The target is a cysteine-rich VLP domain-containing protein from Bacillales.

Target sequence: MSSKSQCKGCRDEYRVTDEQIDRILAAPMFQTDISVPNDVYERRLAECSGCPKFQYGTTCSICGCFVRIAAKYKDRACPKPGDSRWAKYA

Starting nanobody, numbered sequentially along the chain: QVQLVESGGGPVEAGGSLRLSCAASGRTFEYYAIAWFRQAPGKEREFLSVLIWLIDLSSIADSVKGRFTMSRDPAKITVYLQMNGLKPEDTAVYYCAAARNPINGYYVPESEVDDWGQGTQVTVSS

A model of the two together, with the target as the first chain:
């Protein structure tokens, strides 16, 4: 049974492409100190890639957020209740 | 910081339609997610819709899906909320909101809103 039918953010009409995410990440704000260092970013992405809540290669089903964008922020943590896979960056 | 000015509210009869406008200005507004919320008397503020400006991707809350739609006009730097089939329970103050953090295209929690408009009243009579 596909998990696609139970995730509102996973519906085809809401799916984003990697190119759309790239366009958002090109915004100058991501070149500032709001972003984690690249090694932290890569580790966060690795944690999400192995998570069963990660859908379509883009989206966390818990928050409906675009993982490649959310993982950039220093002030964000994995939203998984009781089992956060990465904490806010100090 | 983004400045937001709502317009287009007012009285309307049940079954009618209104289009709300939210004119945006300010530095780097295009990197924001622009959302609509509403607050009925005595109730908590309710998320209605969000648009990620850079990619023109919008989403509508299930409670109003099929009746409300969101769009933008880049030439006027304006987002719209088209409201059809209005009901008395749609009576509320409608707010435009800007969130600097475009981490999803489906929902904006109030805690992530950076800038609010002053609101526009919609009153739906039976």
């Amino acid at each position: 049974m596909s998990s696609k039918s139970q995730c509102k953010g996973c519906r085809d009409e809401y799916r984003v492409t990697d190119e759309q995410i790239d366009r958002i990440l090109a915004a100058p704000m991501f070149q500032t100190d709001i972003s984690v260092p690249n090694d932290v970013y890569e580790r966060r992405l690795a944690e999400c890639s192995g998570c069963p809540k990660f859908q379509y290669g883009t989206t966390c089903s818990i928050c409906g957020c675009f993982v490649r964008i959310a993982a950039k922020y220093k002030d964000r943590a994995c939203p998984k209740p009781g089992d956060s896979r990465w904490a806010k960056y100090a | 910081q983004v400045q937001l000015v709502e317009s287009g509210g007012g009285p309307v009869e049940a079954g009618g339609s209104l289009r709300l406008s939210c004119a945006a200005s300010g530095r780097t507004f295009e990197y924001y997610a622009i959302a609509w919320f509403r607050q009925a008397p005595g109730k908590e503020r309710e998320f209605l819709s969000v648009l990620i400006w850079l990619i023109d991707l919008s989403s509508i809350a299930d409670s109003v899906k099929g009746r409300f739609t969101m769009s933008r006009d880049p030439a006027k730097i304006t987002v719209y909320l088209q409201m059809n089939g209005l009901k008395p329970e749609d009576t509320a103050v409608y707010y435009c909101a800007a969130a600097r953090n475009p981490i999803n295209g489906y929902y904006v929690p109030e805690s992530e809103v950076d800038d609010w408009g002053q609101g526009t009243q919609v009153t739906v009579s039976s």

All structures and binding outcomes here are computed predictions, with no measured affinities behind them.

## Mutant 1: position 31

With p.Tyr31Asp in CDR1, the nanobody is a far poorer predicted binder than the starting design. Tyr31 rests against target Ala27 and Pro28, whereas the Asp version has no reliably placed complex. A charge probably suits this nonpolar patch badly.

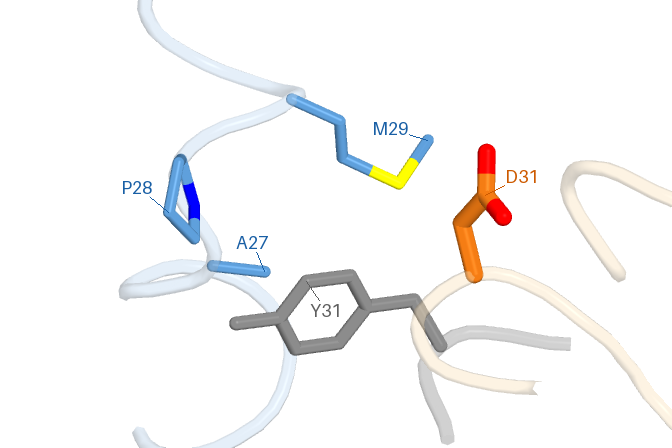
p.Tyr31Asp near target Ala27, Pro28 and Met29, with the old side chain gray, the new one orange and target residues blue. Each close-up shows one of several predicted models, with close polar atoms joined by dashes; only those that persist from model to model count as bonds in the text.

## Mutant 2: position 105

The CDR3 mutation p.Gly105Ser ranks higher and becomes the best design so far. Glycine only grazes target Phe66. Serine packs against that ring and hydrogen-bonds to the backbone of target Tyr14, while binder Asn101 picks up target Met29. A small polar side chain seems able to fill the gap without crowding it.

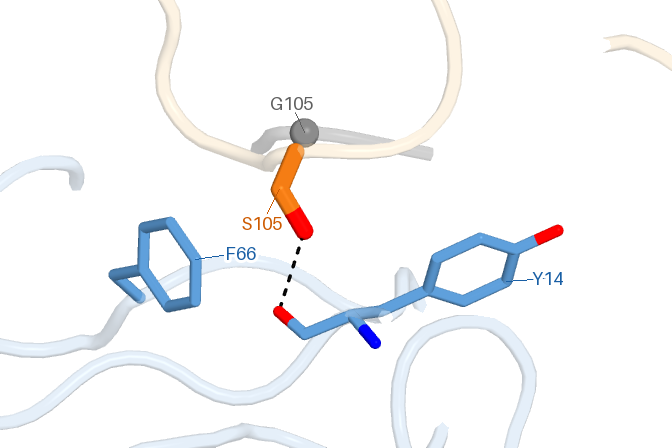
p.Gly105Ser with target Tyr14 and Phe66.

## Mutant 3: positions 100 and 112

Combining p.Arg100Pro + p.Glu112Val in CDR3 makes the modelled interaction weaker. Proline keeps the arginine's contact with target Met29, but valine cannot replace the salt bridge from Glu112 to target Arg76. Losing that charge pair is a plausible cause, though proline may also constrain the loop.

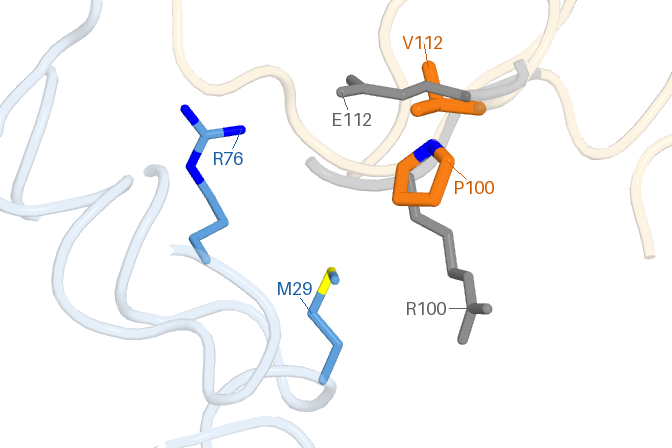
p.Arg100Pro + p.Glu112Val with target Met29 and Arg76.

## Mutant 4: position 102

With p.Pro102Val in CDR3, the design is predicted to bind better, and valine is carried forward alongside Ser105. Proline hardly reaches target Ile69, whereas valine settles against Ile24 on a target helix. Binder Ser105 also gains packing on target Tyr14. The new hydrophobic fit apparently outweighs two losses: binder Leu54's backbone hydrogen bond to target Arg23, and binder Asn101's contact with target Met29.

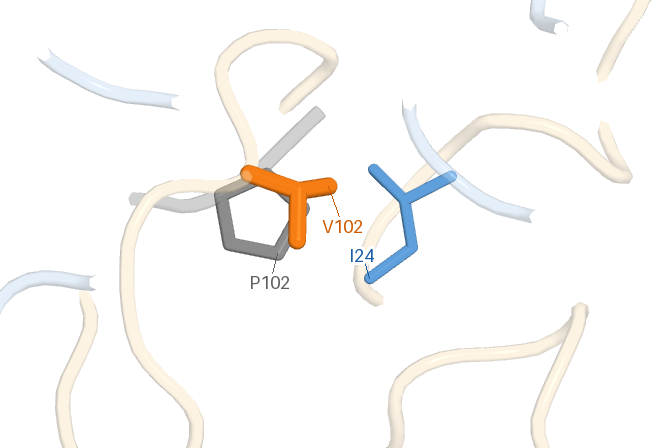
p.Pro102Val with target Ile24.

## Mutant 5: position 103

The CDR3 mutation p.Ile103Tyr ranks about level with the best design so far and is not kept. Both residues contact target Cys65, Ala70, Tyr73 and Arg76 and pair backbone to backbone with Phe66. Tyrosine adds target Ile69 and a hydrogen bond to Arg76, and the backbones of binder residues 100 and 102 bond to target Tyr73. Extra contacts evidently need not bring a predicted gain.

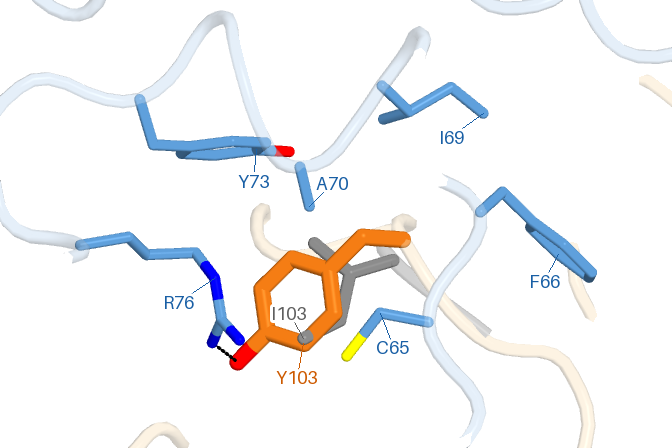
p.Ile103Tyr among target Cys65, Phe66, Ile69, Ala70, Tyr73 and Arg76.

## Mutant 6: positions 31 and 52

The pair p.Tyr31Arg + p.Ile52Thr ranks far lower. Originally, Tyr31 covers target Ala27 and Pro28 and CDR2's Ile52 meets target Ile24; the mutant has no dependable binding arrangement. Both mutations put more polar groups against nonpolar surface, and either could be responsible.

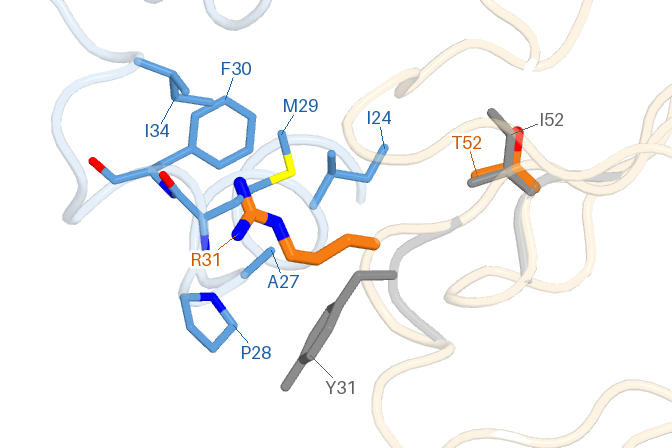
p.Tyr31Arg + p.Ile52Thr laid onto the earlier design's pose, near target Ile24, Ala27, Pro28 and Met29.

## Mutant 7: position 105

Introducing p.Ser105Arg makes the modelled interaction much weaker. Arginine retains serine's contacts with target Tyr14 and Phe66, hydrogen bond included, and also reaches Val16. In CDR2, Ile52 leaves target Ile24 while Leu54 meets target Arg23. The contacts alone hardly explain so large a drop, but a long, charged side chain may fit this snug site poorly.

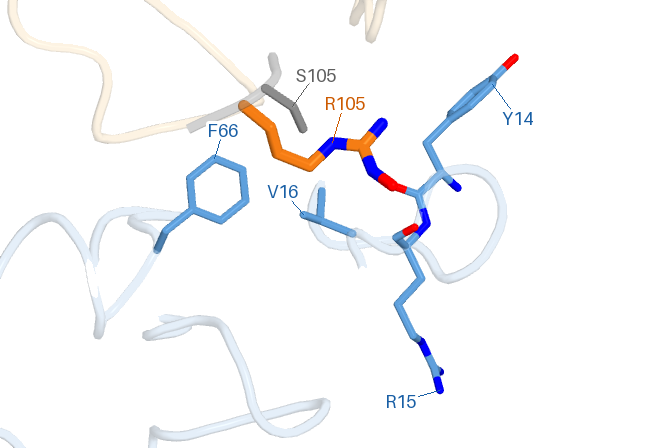
p.Ser105Arg with target Tyr14, Val16 and Phe66.

## Mutant 8: position 106

After p.Tyr106Ile in CDR3, predicted binding is essentially unchanged, so tyrosine stays. Isoleucine keeps target Tyr14 and Gly64, trades Gly9 for Lys8, and loses the hydrogen bond to the Cys63 backbone. Elsewhere, binder Leu54 engages target Arg23, while binder Ile52 and Ser105 lose some packing. Neither the ring nor its hydrogen bond appears essential.

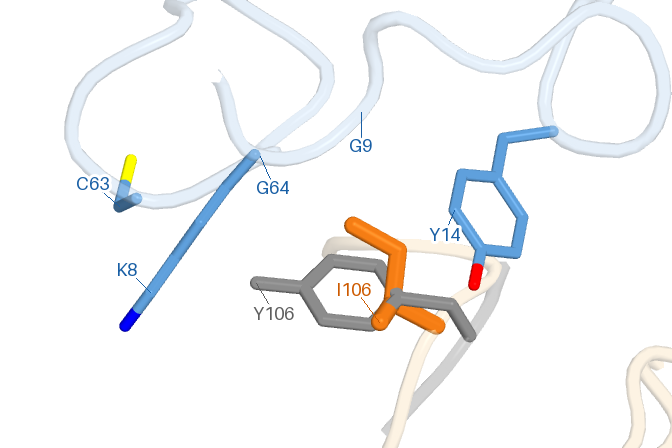
p.Tyr106Ile with target Lys8, Gly9, Tyr14, Cys63 and Gly64.

## Mutant 9: position 55

The CDR2 mutation p.Ile55Tyr gives a much poorer predicted binder. Isoleucine lies across Gln20 and Ile24, one turn apart on a target helix. Tyrosine holds only Ile24, and binder Ile52 loses its own contact with that residue. The larger ring probably disturbs how CDR2 sits on the helix.

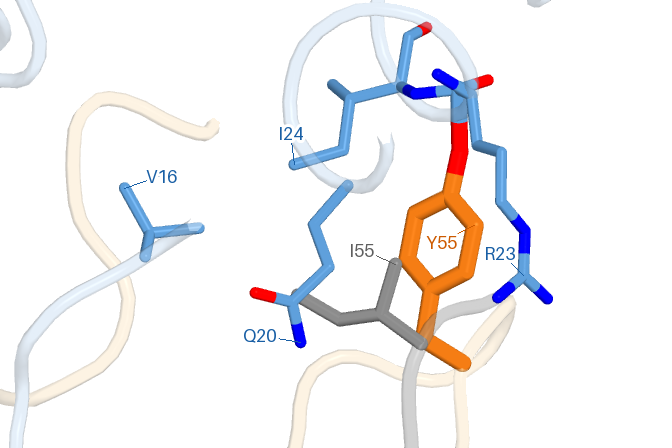
p.Ile55Tyr with target Gln20, Arg23 and Ile24.

## Mutant 10: positions 28, 101 and 103

Together, p.Thr28Asp + p.Asn101Gln + p.Ile103Tyr make the modelled interaction stronger, and all are carried forward. In CDR1, Asp28 just brushes target Pro28, where threonine had no lasting contact. Gln101 keeps asparagine's packing on target Tyr73 and adds hydrogen bonds to Asp75 and Arg76. Tyr103 bonds to target Arg76 too, and swaps Tyr73 for Ile69. Binder Leu54 engages target Arg23 and Ile24 as binder Ile52 lets go.

Glutamine's longer reach is an attractive explanation, since Tyr103 alone was neutral, but its contribution is not isolated.

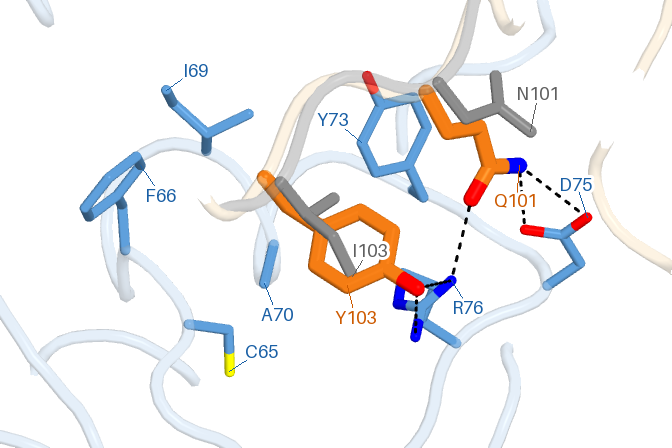
p.Asn101Gln + p.Ile103Tyr with target Phe66, Ile69, Tyr73, Asp75 and Arg76.

## Mutant 11: positions 31, 54 and 57

The combination p.Tyr31Lys + p.Leu54Ile + p.Leu57Gly is predicted to bind far worse. Beforehand, Tyr31 contacts target Ala27 and Pro28, Leu54 holds target Arg23 and Ile24, and Leu57 skims target Glu13, Arg15 and Val16. Afterwards, the complex cannot be placed with confidence. This again fits a dislike of charge at binder position 31, although the CDR2 mutations may contribute.

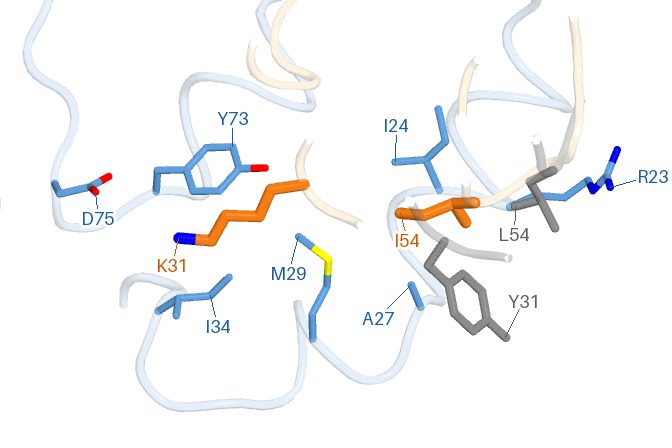
p.Tyr31Lys + p.Leu54Ile near target Arg23, Ile24, Ala27 and Met29.

## Mutant 12: position 59

With p.Ser59Gly in CDR2, the design ranks about the same, and serine is retained. Its packing against target Tyr14 dwindles to a glancing touch with glycine, suggesting that this contact contributes little.

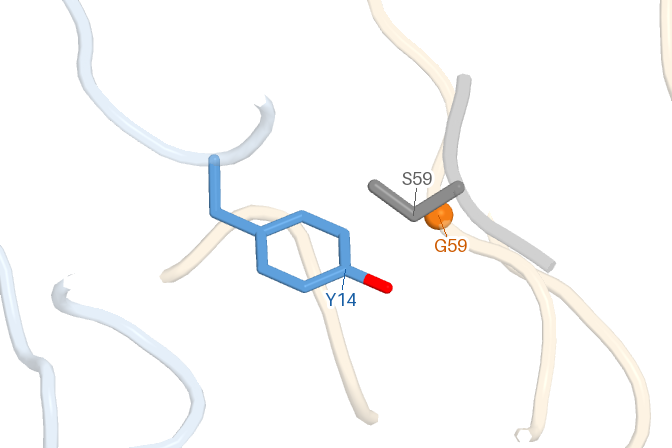
p.Ser59Gly with target Tyr14.

## Mutant 13: positions 100 and 101

Pairing p.Arg100Pro + p.Gln101Ser drops the design far lower in the ranking. Proline gives up target Met29 and only grazes Tyr73. Serine loses glutamine's hold on target Tyr73, Asp75 and Arg76, presumably because it is too short. Binder Leu54's bond to target Arg23 and binder Tyr106's contact with target Gly9 also disappear, so the disturbance extends beyond the mutated pair.

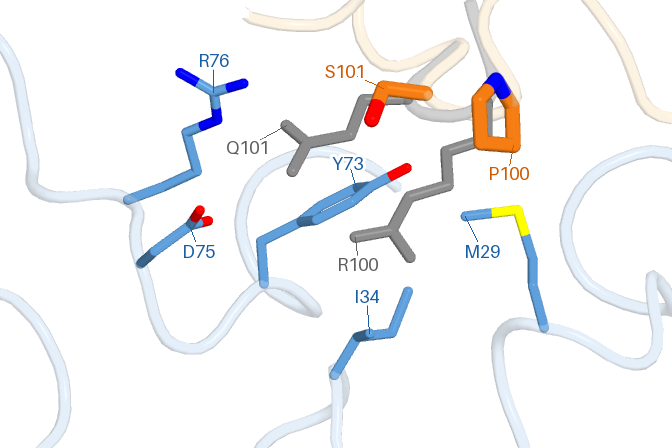
p.Arg100Pro + p.Gln101Ser with target Met29, Tyr73, Asp75 and Arg76.

## Mutant 14: positions 54 and 102

With p.Leu54Phe + p.Val102Ile, the modelled interaction gets much weaker. Phenylalanine still lies against target Arg23 but loses leucine's backbone hydrogen bond to it and the contact with Ile24. Ile102 preserves valine's contacts with target Ile24 and Tyr73 and adds Met29. The visible losses are at binder position 54, though crowding from either larger residue could matter.

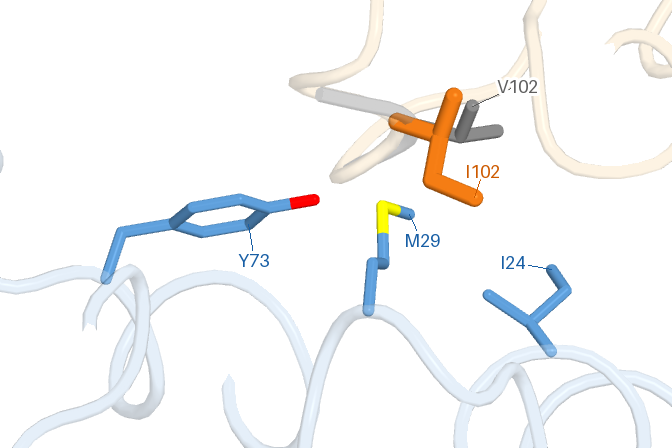
p.Val102Ile with target Ile24, Met29 and Tyr73.

## Mutant 15: positions 102, 103 and 104

The CDR3 set p.Val102Leu + p.Tyr103Ile + p.Asn104Ala is a far poorer predicted binder. Leu102 moves from target Ile24 and Tyr73 to Ile69. Ile103 loses tyrosine's broad packing and its hydrogen bonds to target Phe66 and Arg76. Ala104 packs on target Phe66, which asparagine only skimmed, but binder Ser105 loses its packing there and on Tyr14. Isoleucine sat well at 103 earlier, so the combination probably displaces the loop.

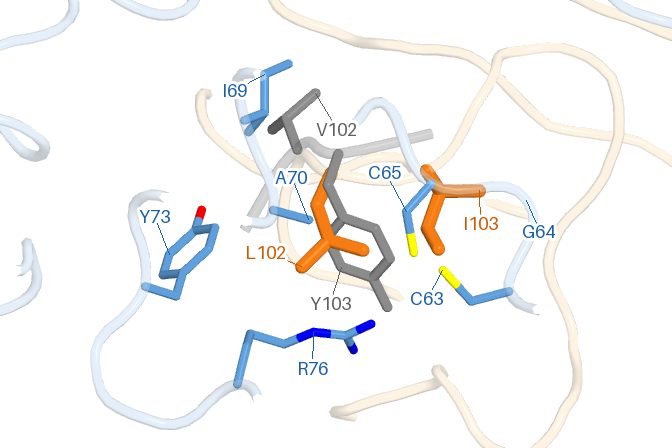
p.Val102Leu + p.Tyr103Ile near target Cys65, Ile69, Ala70, Tyr73 and Arg76.

## Mutant 16: positions 100, 101 and 103

With p.Arg100Pro + p.Gln101Ser + p.Tyr103Ile, the design is predicted to bind worse. Pro100 barely reaches target Met29, and Ser101 lacks glutamine's hydrogen bonds. Ile103 keeps the backbone pairing with target Phe66 but drops the bond to Arg76, and binder Leu54 loses its packing on the target helix. The decline is milder than in mutant 13, which differs only by having Tyr103, so tyrosine's value seems to depend on its neighbors.

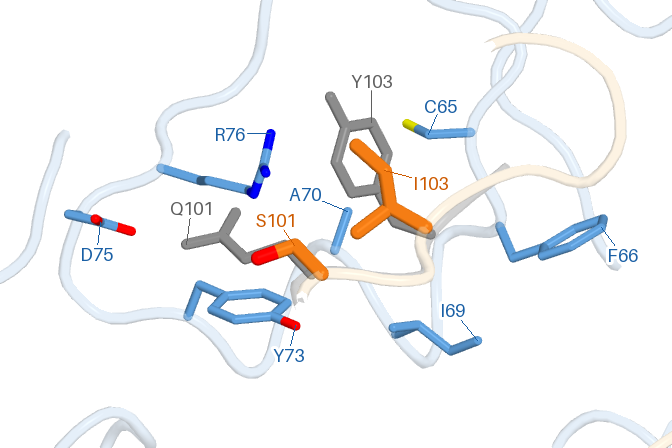
p.Gln101Ser + p.Tyr103Ile with target Phe66, Tyr73, Asp75 and Arg76.

## Mutant 17: positions 31 and 34

The CDR1 pair p.Tyr31Gly + p.Ile34Met ranks higher and becomes the best design so far. Glycine gives up the ring's packing on target Ala27 and Pro28, only brushing Ala27 and Met29. Binder residue 34 has no persistent target contact in either form.

The gains lie elsewhere: binder Ile52 and Ile55 pack on target Ile24, and binder Arg100's backbone bonds to target Tyr73. Binder Leu54 and Ser105 lose some packing. Removing the ring without adding charge may let the loops settle better, but Met34 could also act from within the nanobody.

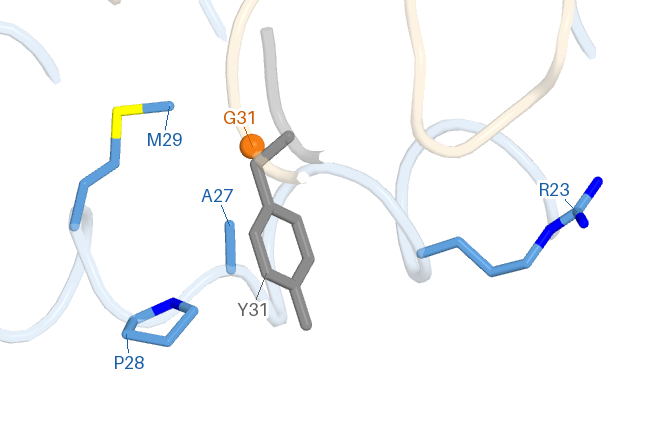
p.Tyr31Gly near target Ala27, Pro28 and Met29.

## Mutant 18: positions 31 and 105

Adding p.Gly31Asn + p.Ser105Arg makes the modelled interaction far weaker. Asn31 packs on target Ala27. Arg105 keeps target Phe66 and reaches Asp12, but loses serine's hydrogen bond to the Tyr14 backbone. Despite some new packing elsewhere, the binder also loses the Lys65 salt bridge to target Glu13, Gln101's bond to target Arg76 and Ser59's contact with target Tyr14. Arg105 is the likelier cause, given its effect alone in mutant 7.

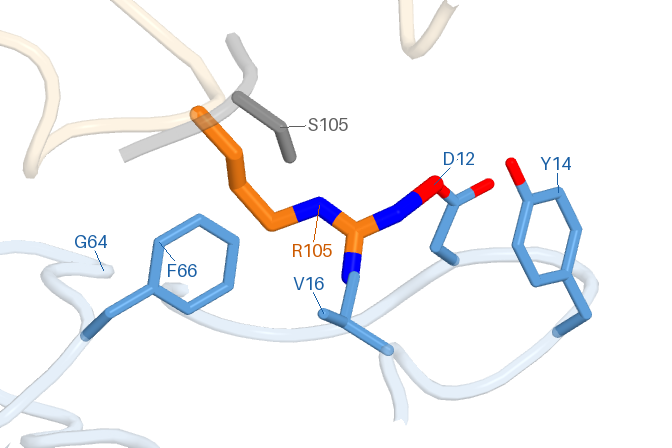
p.Ser105Arg with target Asp12, Tyr14 and Phe66.

## Mutant 19: position 106

The mutation p.Tyr106Trp leaves predicted binding about where it was and is not adopted. Tryptophan covers the same target residues, Lys8, Gly9, Tyr14 and Gly64, with the hydrogen bond moving from the Cys63 backbone to that of Gly64. Binder Ser105 regains packing on target Tyr14. This site appears to accept varied large hydrophobic side chains.

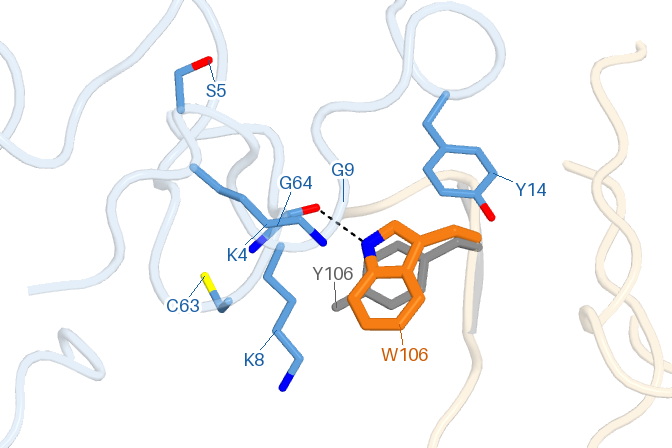
p.Tyr106Trp with target Lys8, Gly9, Tyr14, Cys63 and Gly64.

## The resulting design

The overall best is mutant 17, which ranks far higher than the start and has a confidently predicted interface. It carries p.Thr28Asp + p.Tyr31Gly + p.Ile34Met + p.Asn101Gln + p.Pro102Val + p.Ile103Tyr + p.Gly105Ser.

Final sequence: QVQLVESGGGPVEAGGSLRLSCAASGRDFEGYAMAWFRQAPGKEREFLSVLIWLIDLSSIADSVKGRFTMSRDPAKITVYLQMNGLKPEDTAVYYCAAARQVYNSYYVPESEVDDWGQGTQVTVSS

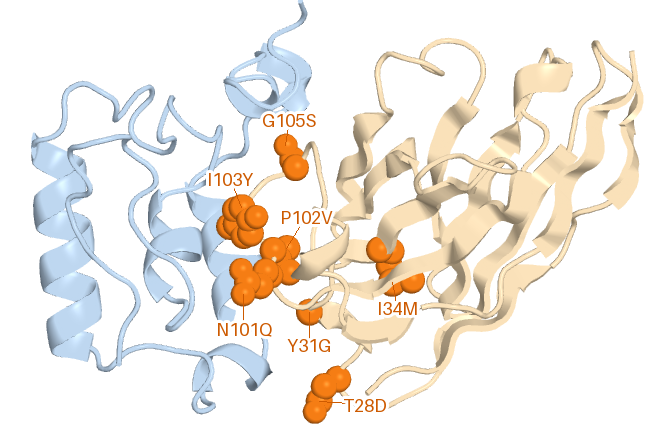
The final complex, with the target pale blue, the binder pale orange and side chains that differ from the start as orange spheres.

The predictions favor aliphatic side chains around target Ile24, supplied by binder Ile52, Leu54, Ile55 and Val102. In CDR3, they favor a small polar residue at 105, serine, between target Tyr14 and Phe66. Binder position 103 takes isoleucine or tyrosine, with its backbone paired to target Phe66, and 106 tolerates tyrosine, isoleucine or tryptophan.

Around target Tyr73 and Arg76, the favored binder arrangement is Arg100, a hydrogen-bonding Gln101 and an acidic Glu112, though these were only changed in combinations. Framework Asp62 forms salt bridges with target Lys8 and Arg11, and framework Lys65 with target Glu13; neither was mutated.

The predictions argue against charge at binder position 31, where glycine with Met34 does best, and against arginine at 105 or tyrosine at 55. More tentatively, they disfavor phenylalanine at 54, residues larger than valine at 102, and proline at 100, each seen only alongside other mutations.